The target was an alpha/beta fold hydrolase from Lactobacillus nasalidis. Its binding site combined a beta strand, whose backbone could pair with a strand of the binder, with neighbouring helices and loops that offered both hydrophobic and charged side chains.

Target sequence: KELGLEKPYVFGYDSGGLVTLMLASQQADLLGKAVVAGVFIDGRGIHKYHYLTEGVRRFLRFDRDSRVELTKSYMEPESLEKIKIPVLCVVGENDWVKVEHVRWYSSLIPNGRLALMPRQTHDSYVVDSLKILDLIKDFCKE

The starting design was a minibinder of 66 residues: GFGVLRPSEEDVDEVTFDRDEFTDEALKDLISRAARRRRPSVLIFWEDESGRVRVLIPPFELERER

Backbone model:
Amino acid sequence: KELGLEKPYVFGYDSGGLVTLMLASQQADLLGKAVVAGVFIDGRGIHKYHYLTEGVRRFLRFDRDSRVELTKSYMEPESLEKIKIPVLCVVGENDWVKVEHVRWYSSLIPNGRLALMPRQTHDSYVVDSLKILDLIKDFCKE
Amino acid sequence: GFGVLRPSEEDVDEVTFDRDEFTDEALKDLISRAARRRRPSVLIFWEDESGRVRVLIPPFELERER
């Protein structure tokens, strides 16, 4: 047990990635490393065209008074400074989450790193895809 | 933001693999399973004392505090 055990590694995608960052900020002593993919911590991290497509979808459903949850702040930047474990923040180049937003909050994490997936979208390298696996495995072995 | 969410104890998936069973395809399937869940889900994995890989996929309830 003591000889072969390591602290757990955590992976979170999208909203699960936000929860991963929250867990890392609160329970860092229990975790070894974290990888998060496609995460935004507030509405500044979302491209305007994504707001437009959400608006069209809600209009087609005839929900004329819908509020967009994408403008909410989910984490304070100060909480990221509490994350003591290594964190790899992954984002696709063509994601509706802004690369610059991910770069910004990853720099607030003491041992944070950014990994940009060329030409990938929000889910193209995560869902039913092998593309993120080497990143996860290599980061966890460092 | 502390995150006012607790994990759902009823919906935690758990899988254990022998080392040779923890393939890229297996990990891909687990990641995809977590990504498709309605509730935010986290994939937690580690190597136990016998060298097997344990994986948990707990769901969470995510609410903003304000």

At the start, binder L43 and F45, in strand 3, made backbone hydrogen bonds with target F11 and Y9. The binder's helix lay against target F11, Y13 and the stretch from D128 to K137, while binder F60 and L62, in strand 4, covered target L18, V19, M22 and L23. All structures and binding outcomes here were computed, not measured.

## Mutant 1: P7->E + W46->R

Binder P7, in strand 1, had no lasting contact with the target, and W46, in strand 3, rested on target P8. Carrying both edits, the binder was predicted to bind better than the starting design, and it became the baseline, the best design so far, on which further edits were made.

R46 kept the contact with target P8 and also reached F59 and R61, despite sharing the latter's positive charge. E7 found no partner. The binder shifted, pairing its S41 with the backbone of target Y13. Arginine's reach was a plausible cause, although the edits were not tested separately.

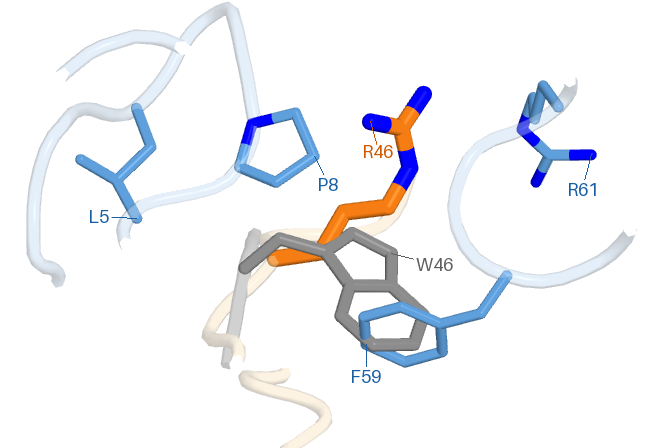
W46->R near target L5, P8, F59 and R61, with the old binder laid onto the new pose, the old side chain gray, the new one orange and target residues blue. These views use one predicted model apiece and draw its polar contacts as dashes; the text counts only contacts that most of the models share.

## Mutant 2: F45->W

Binder F45 paired with the backbone of target Y9 and leaned against target L3 and Y9. With tryptophan in its place, the target was predicted to be engaged worse than by the baseline, so the edit was dropped.

W45 kept the pairing and spread over target Y9, V10, F11 and I136, but left L3. The binder moved, and its S41 lost the bond to target Y13. In this setting, accommodating the larger ring apparently cost more than the added packing returned.

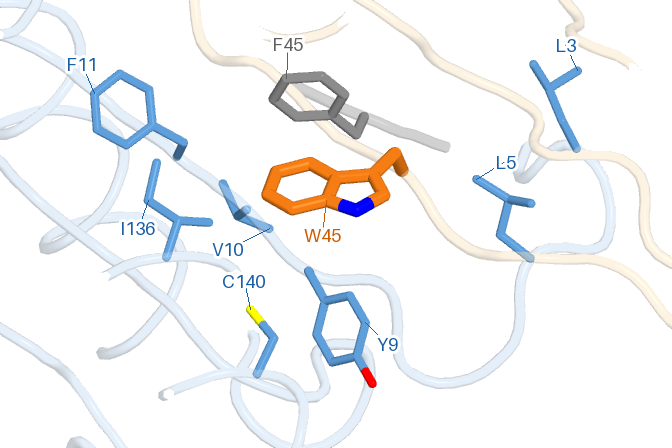
F45->W among target L3, Y9, V10, F11 and I136.

## Mutant 3: I31->A + A35->I + I44->V + R54->N

In the binder's helix, I31 grazed a hydrophobic patch around target F11, and A35 sat on target Y13. In its strands, I44 touched target V10 and F59, and R54 also touched F59. The prediction was that these edits greatly weakened binding, and the baseline stood.

The mutant could not be placed reliably on the target, so no contacts explained the loss. Shortening three side chains may have removed packing, while isoleucine may have crowded target Y13.

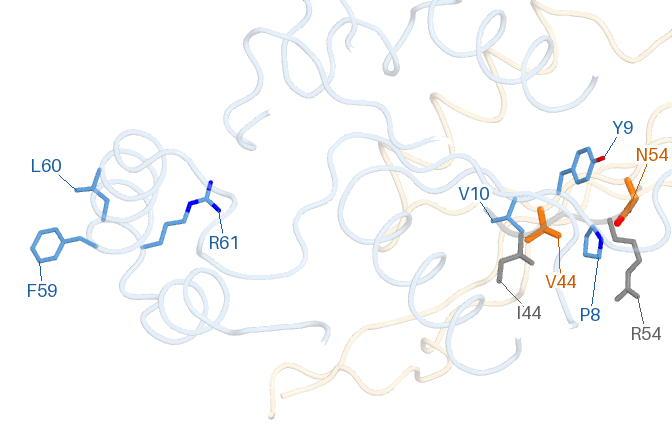
I44->V + R54->N near target P8, V10, F59 and R61.

## Mutant 4: S32->T + P59->S

Binder S32, in the helix, hydrogen-bonded to the backbone of target D128, while P59, in strand 4, only brushed target Y49, T53 and V56. The computed effect was about neutral for binding, and the baseline was kept.

T32 preserved the bond and added packing against target D128, and S59 had no persistent contact. As the binder shifted, the salt bridge to target D128 passed from binder R36 to K28, and the pairing with target Y13 was lost. Gains and losses seemed to cancel.

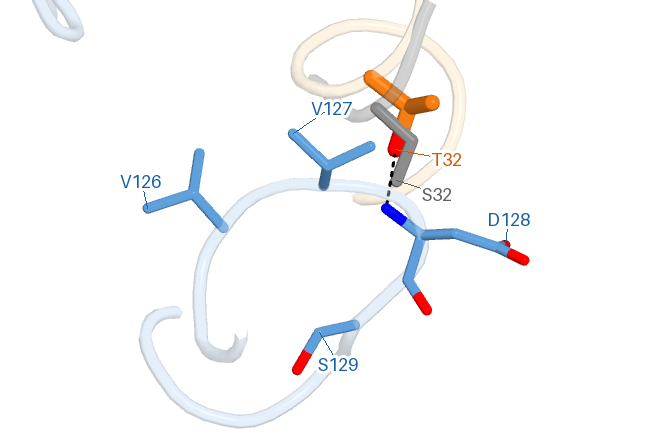
S32->T beside target V126, V127, D128 and S129.

## Mutant 5: D24->I + L27->W + E47->M + E61->I

Binder D24 and L27, in the helix, both lay on target L133, and D24 formed a salt bridge with target K137. In the strands, binder E47 hydrogen-bonded to the backbone of target L3, G4 and L5, and E61 skimmed target K48 and Y49. Under these edits, the modelled interface became far weaker, and none was retained.

No dependable pose emerged. Hydrophobic side chains could replace neither the salt bridge nor the hydrogen bonds, which may have contributed, as may the bulk at binder position 27.

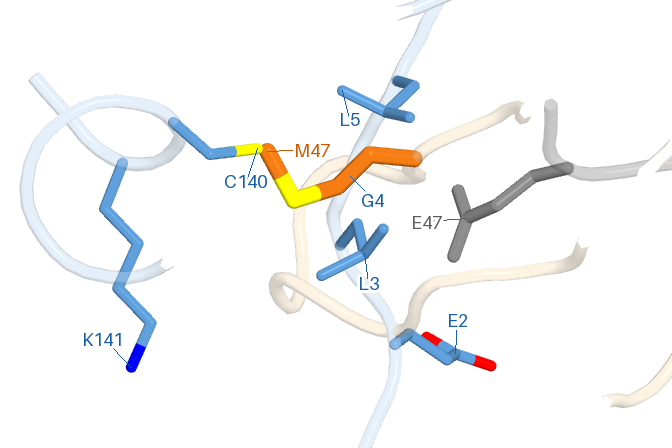
E47->M near target L3, G4 and L5, with the mutant laid onto the earlier design's pose.

## Mutant 6: L43->I + R54->K

Binder L43 paired with the backbone of target F11, and R54 lay against target F59. Carrying these edits, the binder was impaired in predicted binding relative to the baseline, and they were discarded.

I43 kept the pairing and added packing on target F11, but K54 scarcely reached target F59, and binder E47 lost its bonds to target L3 and G4. Even conservative replacements could apparently loosen contacts elsewhere.

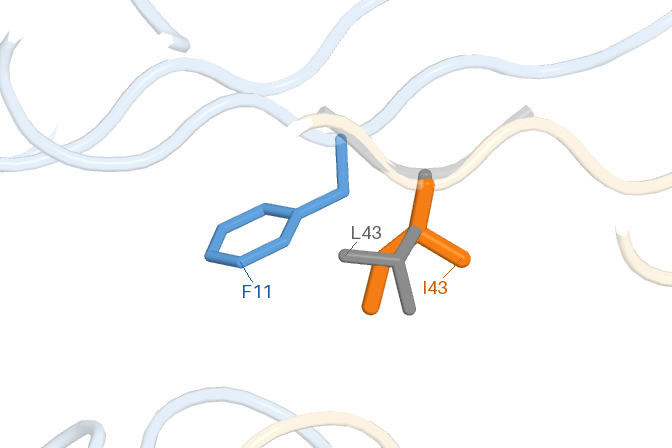
L43->I beside target F11.

## Mutant 7: E14->D + L56->A

Binder E14, in strand 2, just reached target F59, while L56, in strand 4, covered target V56 and F59. With both shortened, the target was engaged worse in the prediction, and the baseline remained.

Neither new residue held a contact. The binder shifted, and its I44 and R46 also left target F59. The likely cost was the loss of this patch, which new packing on target V19, M22 and L23 did not offset.

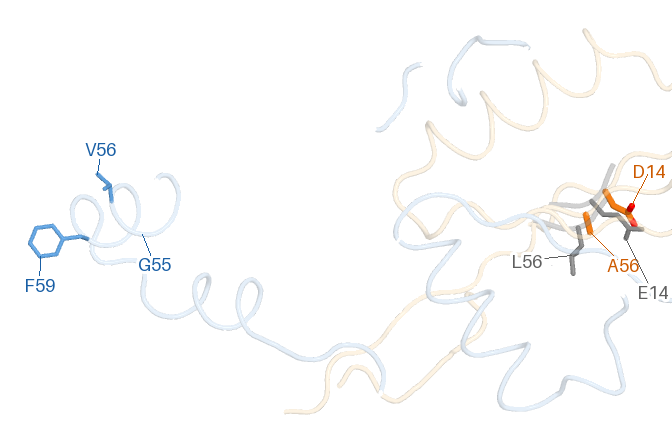
E14->D + L56->A near target G55, V56 and F59.

## Mutant 8: L27->E + S32->Q

Both edits fell in the binder's helix, where L27 touched target L133 and S32 bonded to the backbone of target D128. Binding was predicted to weaken sharply against the baseline, and the pair was set aside.

The mutant's position on the target was uncertain. A carboxylate facing a leucine would be costly to bury, making E27 a reasonable suspect, but the longer glutamine could also have interfered.

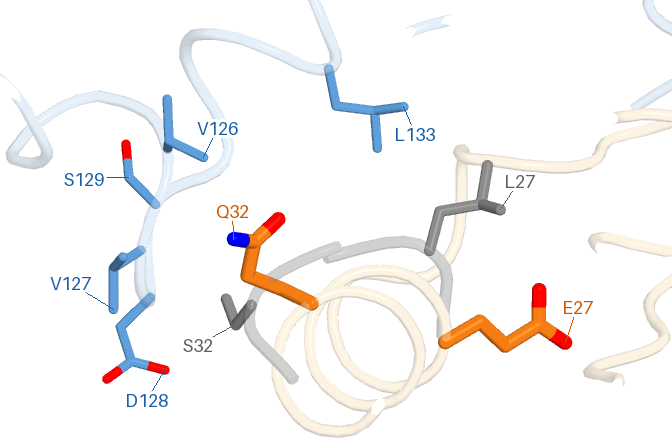
L27->E + S32->Q near target D128 and L133, with the mutant laid onto the earlier design's pose.

## Mutant 9: R6->Q + I44->V + R46->E + R54->Y

Binder R6, in strand 1, had no regular partner. Binder I44, R46 and R54 all met target F59, with I44 also on target V10 and R46 on P8 and R61. The computed effect was strongly unfavorable for binding, leaving the baseline in place.

V44 touched target P8 and V10, E46 only grazed target L5 and P8, and Q6 and Y54 made no stable contact. The shifted binder also lost its hold on target V56 and F59. That lost packing probably mattered, and reversing the charge at position 46 brought no salt bridge with target R61.

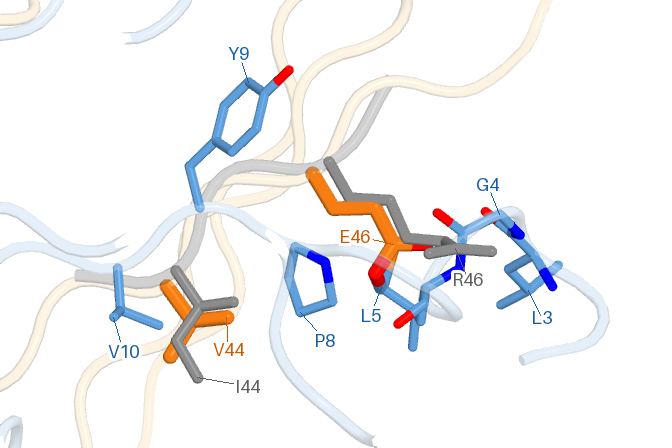
I44->V + R46->E near target L5, P8 and V10, with the old binder laid onto the new pose.

## Mutant 10: G3->Y + S32->T

Binder G3, in strand 1, had no lasting contact, and S32 bonded to the backbone of target D128. Under these edits, the predicted interface became stronger, and this mutant was the new baseline.

T32 again added packing on target D128, whose salt bridge moved from binder R36 to K28, and binder I31 settled onto target F11. Unlike in mutant 4, the pairing with target Y13 survived, which may explain the difference. Y3 showed no steady contact, so its share was unclear.

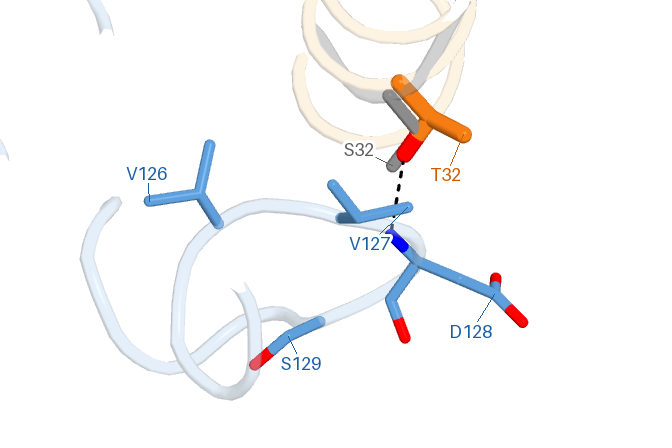
S32->T alongside target V126, V127, D128 and S129.

## Mutant 11: I31->V

Binder I31 now rested on target F11. Carrying valine there, the binder was severely impaired in predicted binding, and the baseline kept isoleucine.

V31 only brushed target F11, V126 and L133. The binder moved, its D24 leaving target L133 and its F22 and F45 leaving target L3. Removing a single carbon seemed enough to unseat this arrangement.

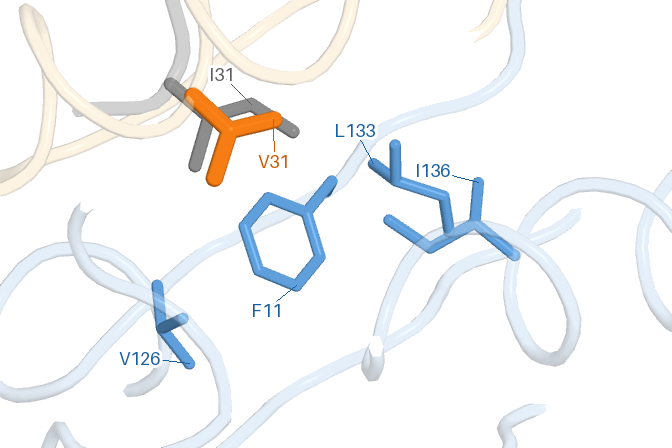
I31->V among target F11, V126, L133 and I136.

## Mutant 12: L5->A + I44->R + F45->W + L56->R

Binder L5, in strand 1, touched target V19. Binder I44 lay on target V10, F59 and L60, F45 on target L3 and Y9, and L56 on target V56 and F59. With these edits in place, the target was predicted to be engaged better, and all four entered the baseline.

A5 still touched target V19, R44 kept target V10, and R56 had no steady partner. W45 covered target Y9, V10, F11 and I136, and the shifted binder gained packing on target F11, S15 and V19. Since F45->W alone had fared worse, its companions or the changed baseline may have allowed a pose that suited the ring and relied less on target F59.

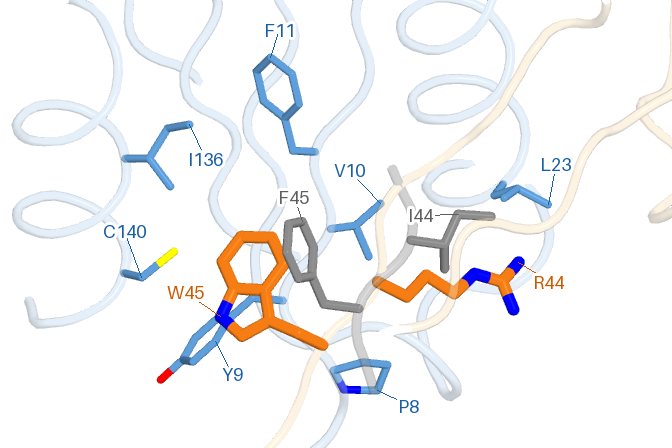
I44->R + F45->W near target Y9, V10, F11 and I136.

## Mutant 13: D13->E + L62->I

Binder D13, in strand 2, made no persistent contact, and L62 lay on target V19 and M22. The prediction was that these edits left binding about unchanged, so the baseline stayed.

E13 remained unengaged, while I62 kept target V19 and traded M22 for Y74. This looked like an even exchange of hydrophobic contacts.

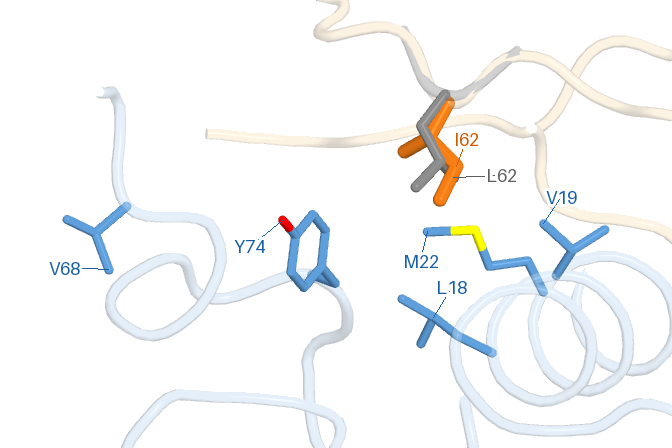
L62->I near target V19, M22 and Y74.

## Mutant 14: F2->L + L27->G + P40->G + D48->Q

In the binder's loops, F2 touched target E76, and P40 touched target S15 and V19. Binder L27 lay on target L133, while D48, in strand 3, had no regular partner. The computed effect was highly unfavorable for binding, and the baseline was retained.

No trustworthy pose was found. The glycines removed contacting side chains and would have made the helix and loop more flexible, a plausible cause, although no edit was isolated.

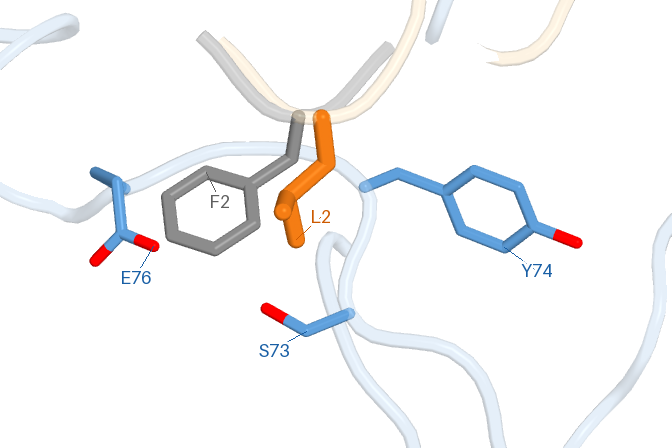
F2->L beside target S73, Y74 and E76.

## Mutant 15: I31->V + E47->Q

Binder I31 sat on target F11, and E47 now lay near the similarly charged target E6. Under these edits, the modelled interface became neither clearly stronger nor weaker, and the baseline stood.

This time V31 reached target F11 and V126, and binder T32 and R36 gained packing on target V127. Q47 had no stable contact. The contrast with mutant 11 suggested that the newer pose tolerated valine, or that relieving the charge repulsion offset its cost.

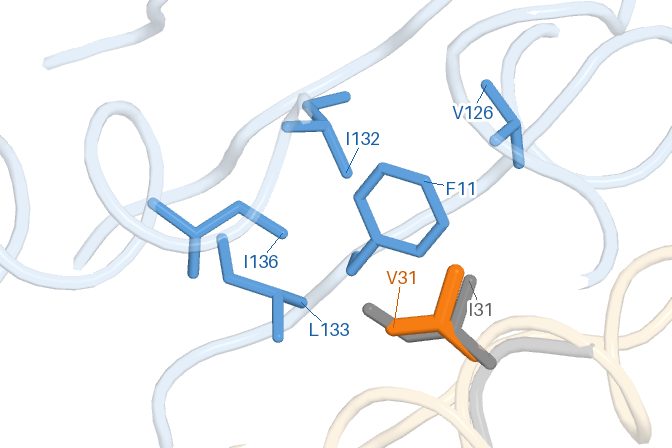
I31->V near target F11, V126, I132, L133 and I136.

## Mutant 16: F60->Y

Binder F60 covered target V19 and L23. Carrying tyrosine there, the binder was about unchanged in predicted binding, and the baseline kept phenylalanine.

Y60 touched the same residues. The aromatic ring presumably did the work, with the hydroxyl adding little.

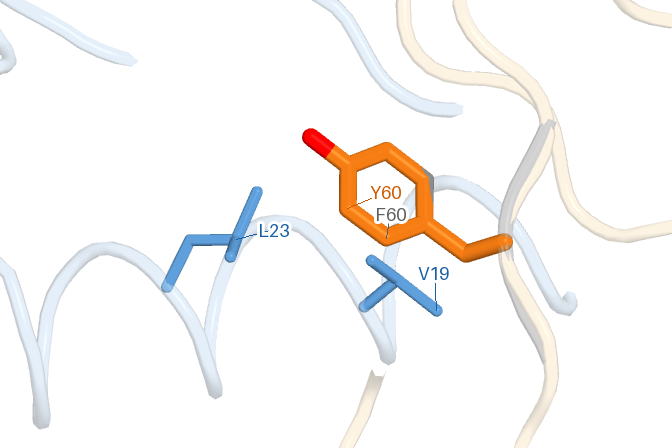
F60->Y beside target V19 and L23.

## Mutant 17: V4->Y + L27->W + T32->Q + F60->P

Binder V4, in strand 1, skimmed target M22 and Q26. Binder L27 touched target L133, T32 held target D128, and F60 covered target V19 and L23. With these edits in place, the target was predicted to be engaged far worse than by the baseline, and they were dropped.

W27 reached target L133 and I136, Q32 bonded to the backbone of target V126 and D128, and Y4 grazed target Q26. P60 kept target V19 but lost L23. The contacts did not explain so large a loss, although proline, lacking a backbone NH, may have disturbed strand 4.

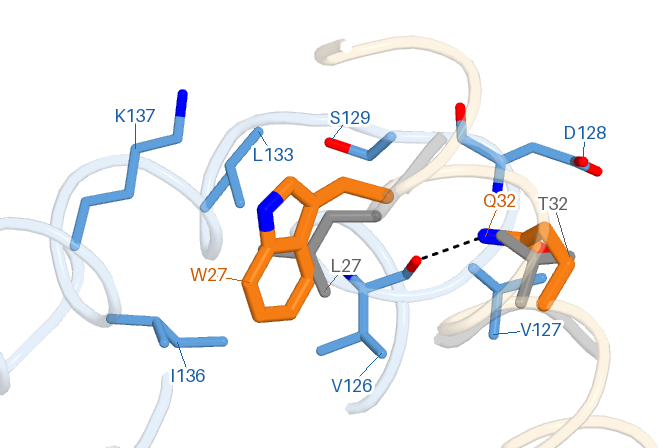
L27->W + T32->Q near target V126, D128, L133 and I136.

## Mutant 18: P58->S

Binder P58, in strand 4, had no lasting contact with the target. The prediction was that serine there strengthened binding, and the edit joined the baseline.

S58 had no steady contact either. Elsewhere, binder I31 gained target V126, while binder V42 left target G16. The benefit was probably indirect, perhaps from freeing the strand of proline's backbone constraint.

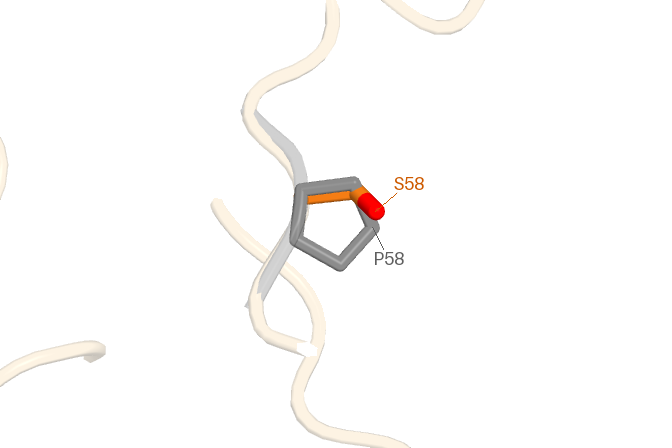
P58->S, with no target residue close enough to be drawn.

## The final design and what the target favored

Mutant 18 was the best design overall, predicted to bind far better than the start and with a confidently modelled interface. It carried G3->Y + L5->A + P7->E + S32->T + I44->R + F45->W + W46->R + L56->R + P58->S.

Final sequence: GFYVARESEEDVDEVTFDRDEFTDEALKDLITRAARRRRPSVLRWREDESGRVRVRISPFELERER

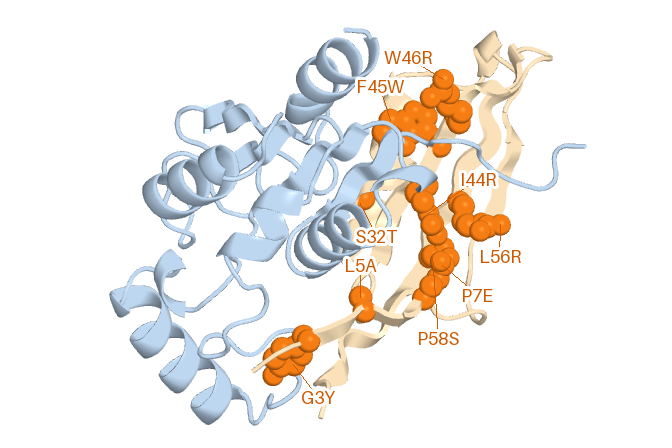
The final complex, with the target pale blue, the binder pale orange and the side chains that differ from the start as orange spheres.

The predictions favored a binder strand paired with target F11 and Y9 through positions 43 and 45. Leucine served at 43, and an aromatic ring at 45, with tryptophan succeeding only alongside other edits. Long arginine side chains at binder 44 and 46 lay over target P8 and V10.

In the binder's helix, the predictions favored leucine at 27 against target L133, isoleucine at 31 against F11 and V126, and a small hydroxyl side chain at 32 for the backbone of target D128. Binder D24 and K28 supplied salt bridges to target K137 and D128. The target surface at V19, M22 and L23 accepted phenylalanine or tyrosine at binder 60, and leucine or isoleucine at 62.

The predictions argued against replacing binder L27, since every mutant that did so fared far worse, though always with other edits present. They also disfavored mutants that stripped out polar anchors, made position 46 acidic, or put glycine or proline at contacting helix or strand positions. Shortening hydrophobic side chains was risky, and appeared to be tolerated only when the rest of the interface compensated.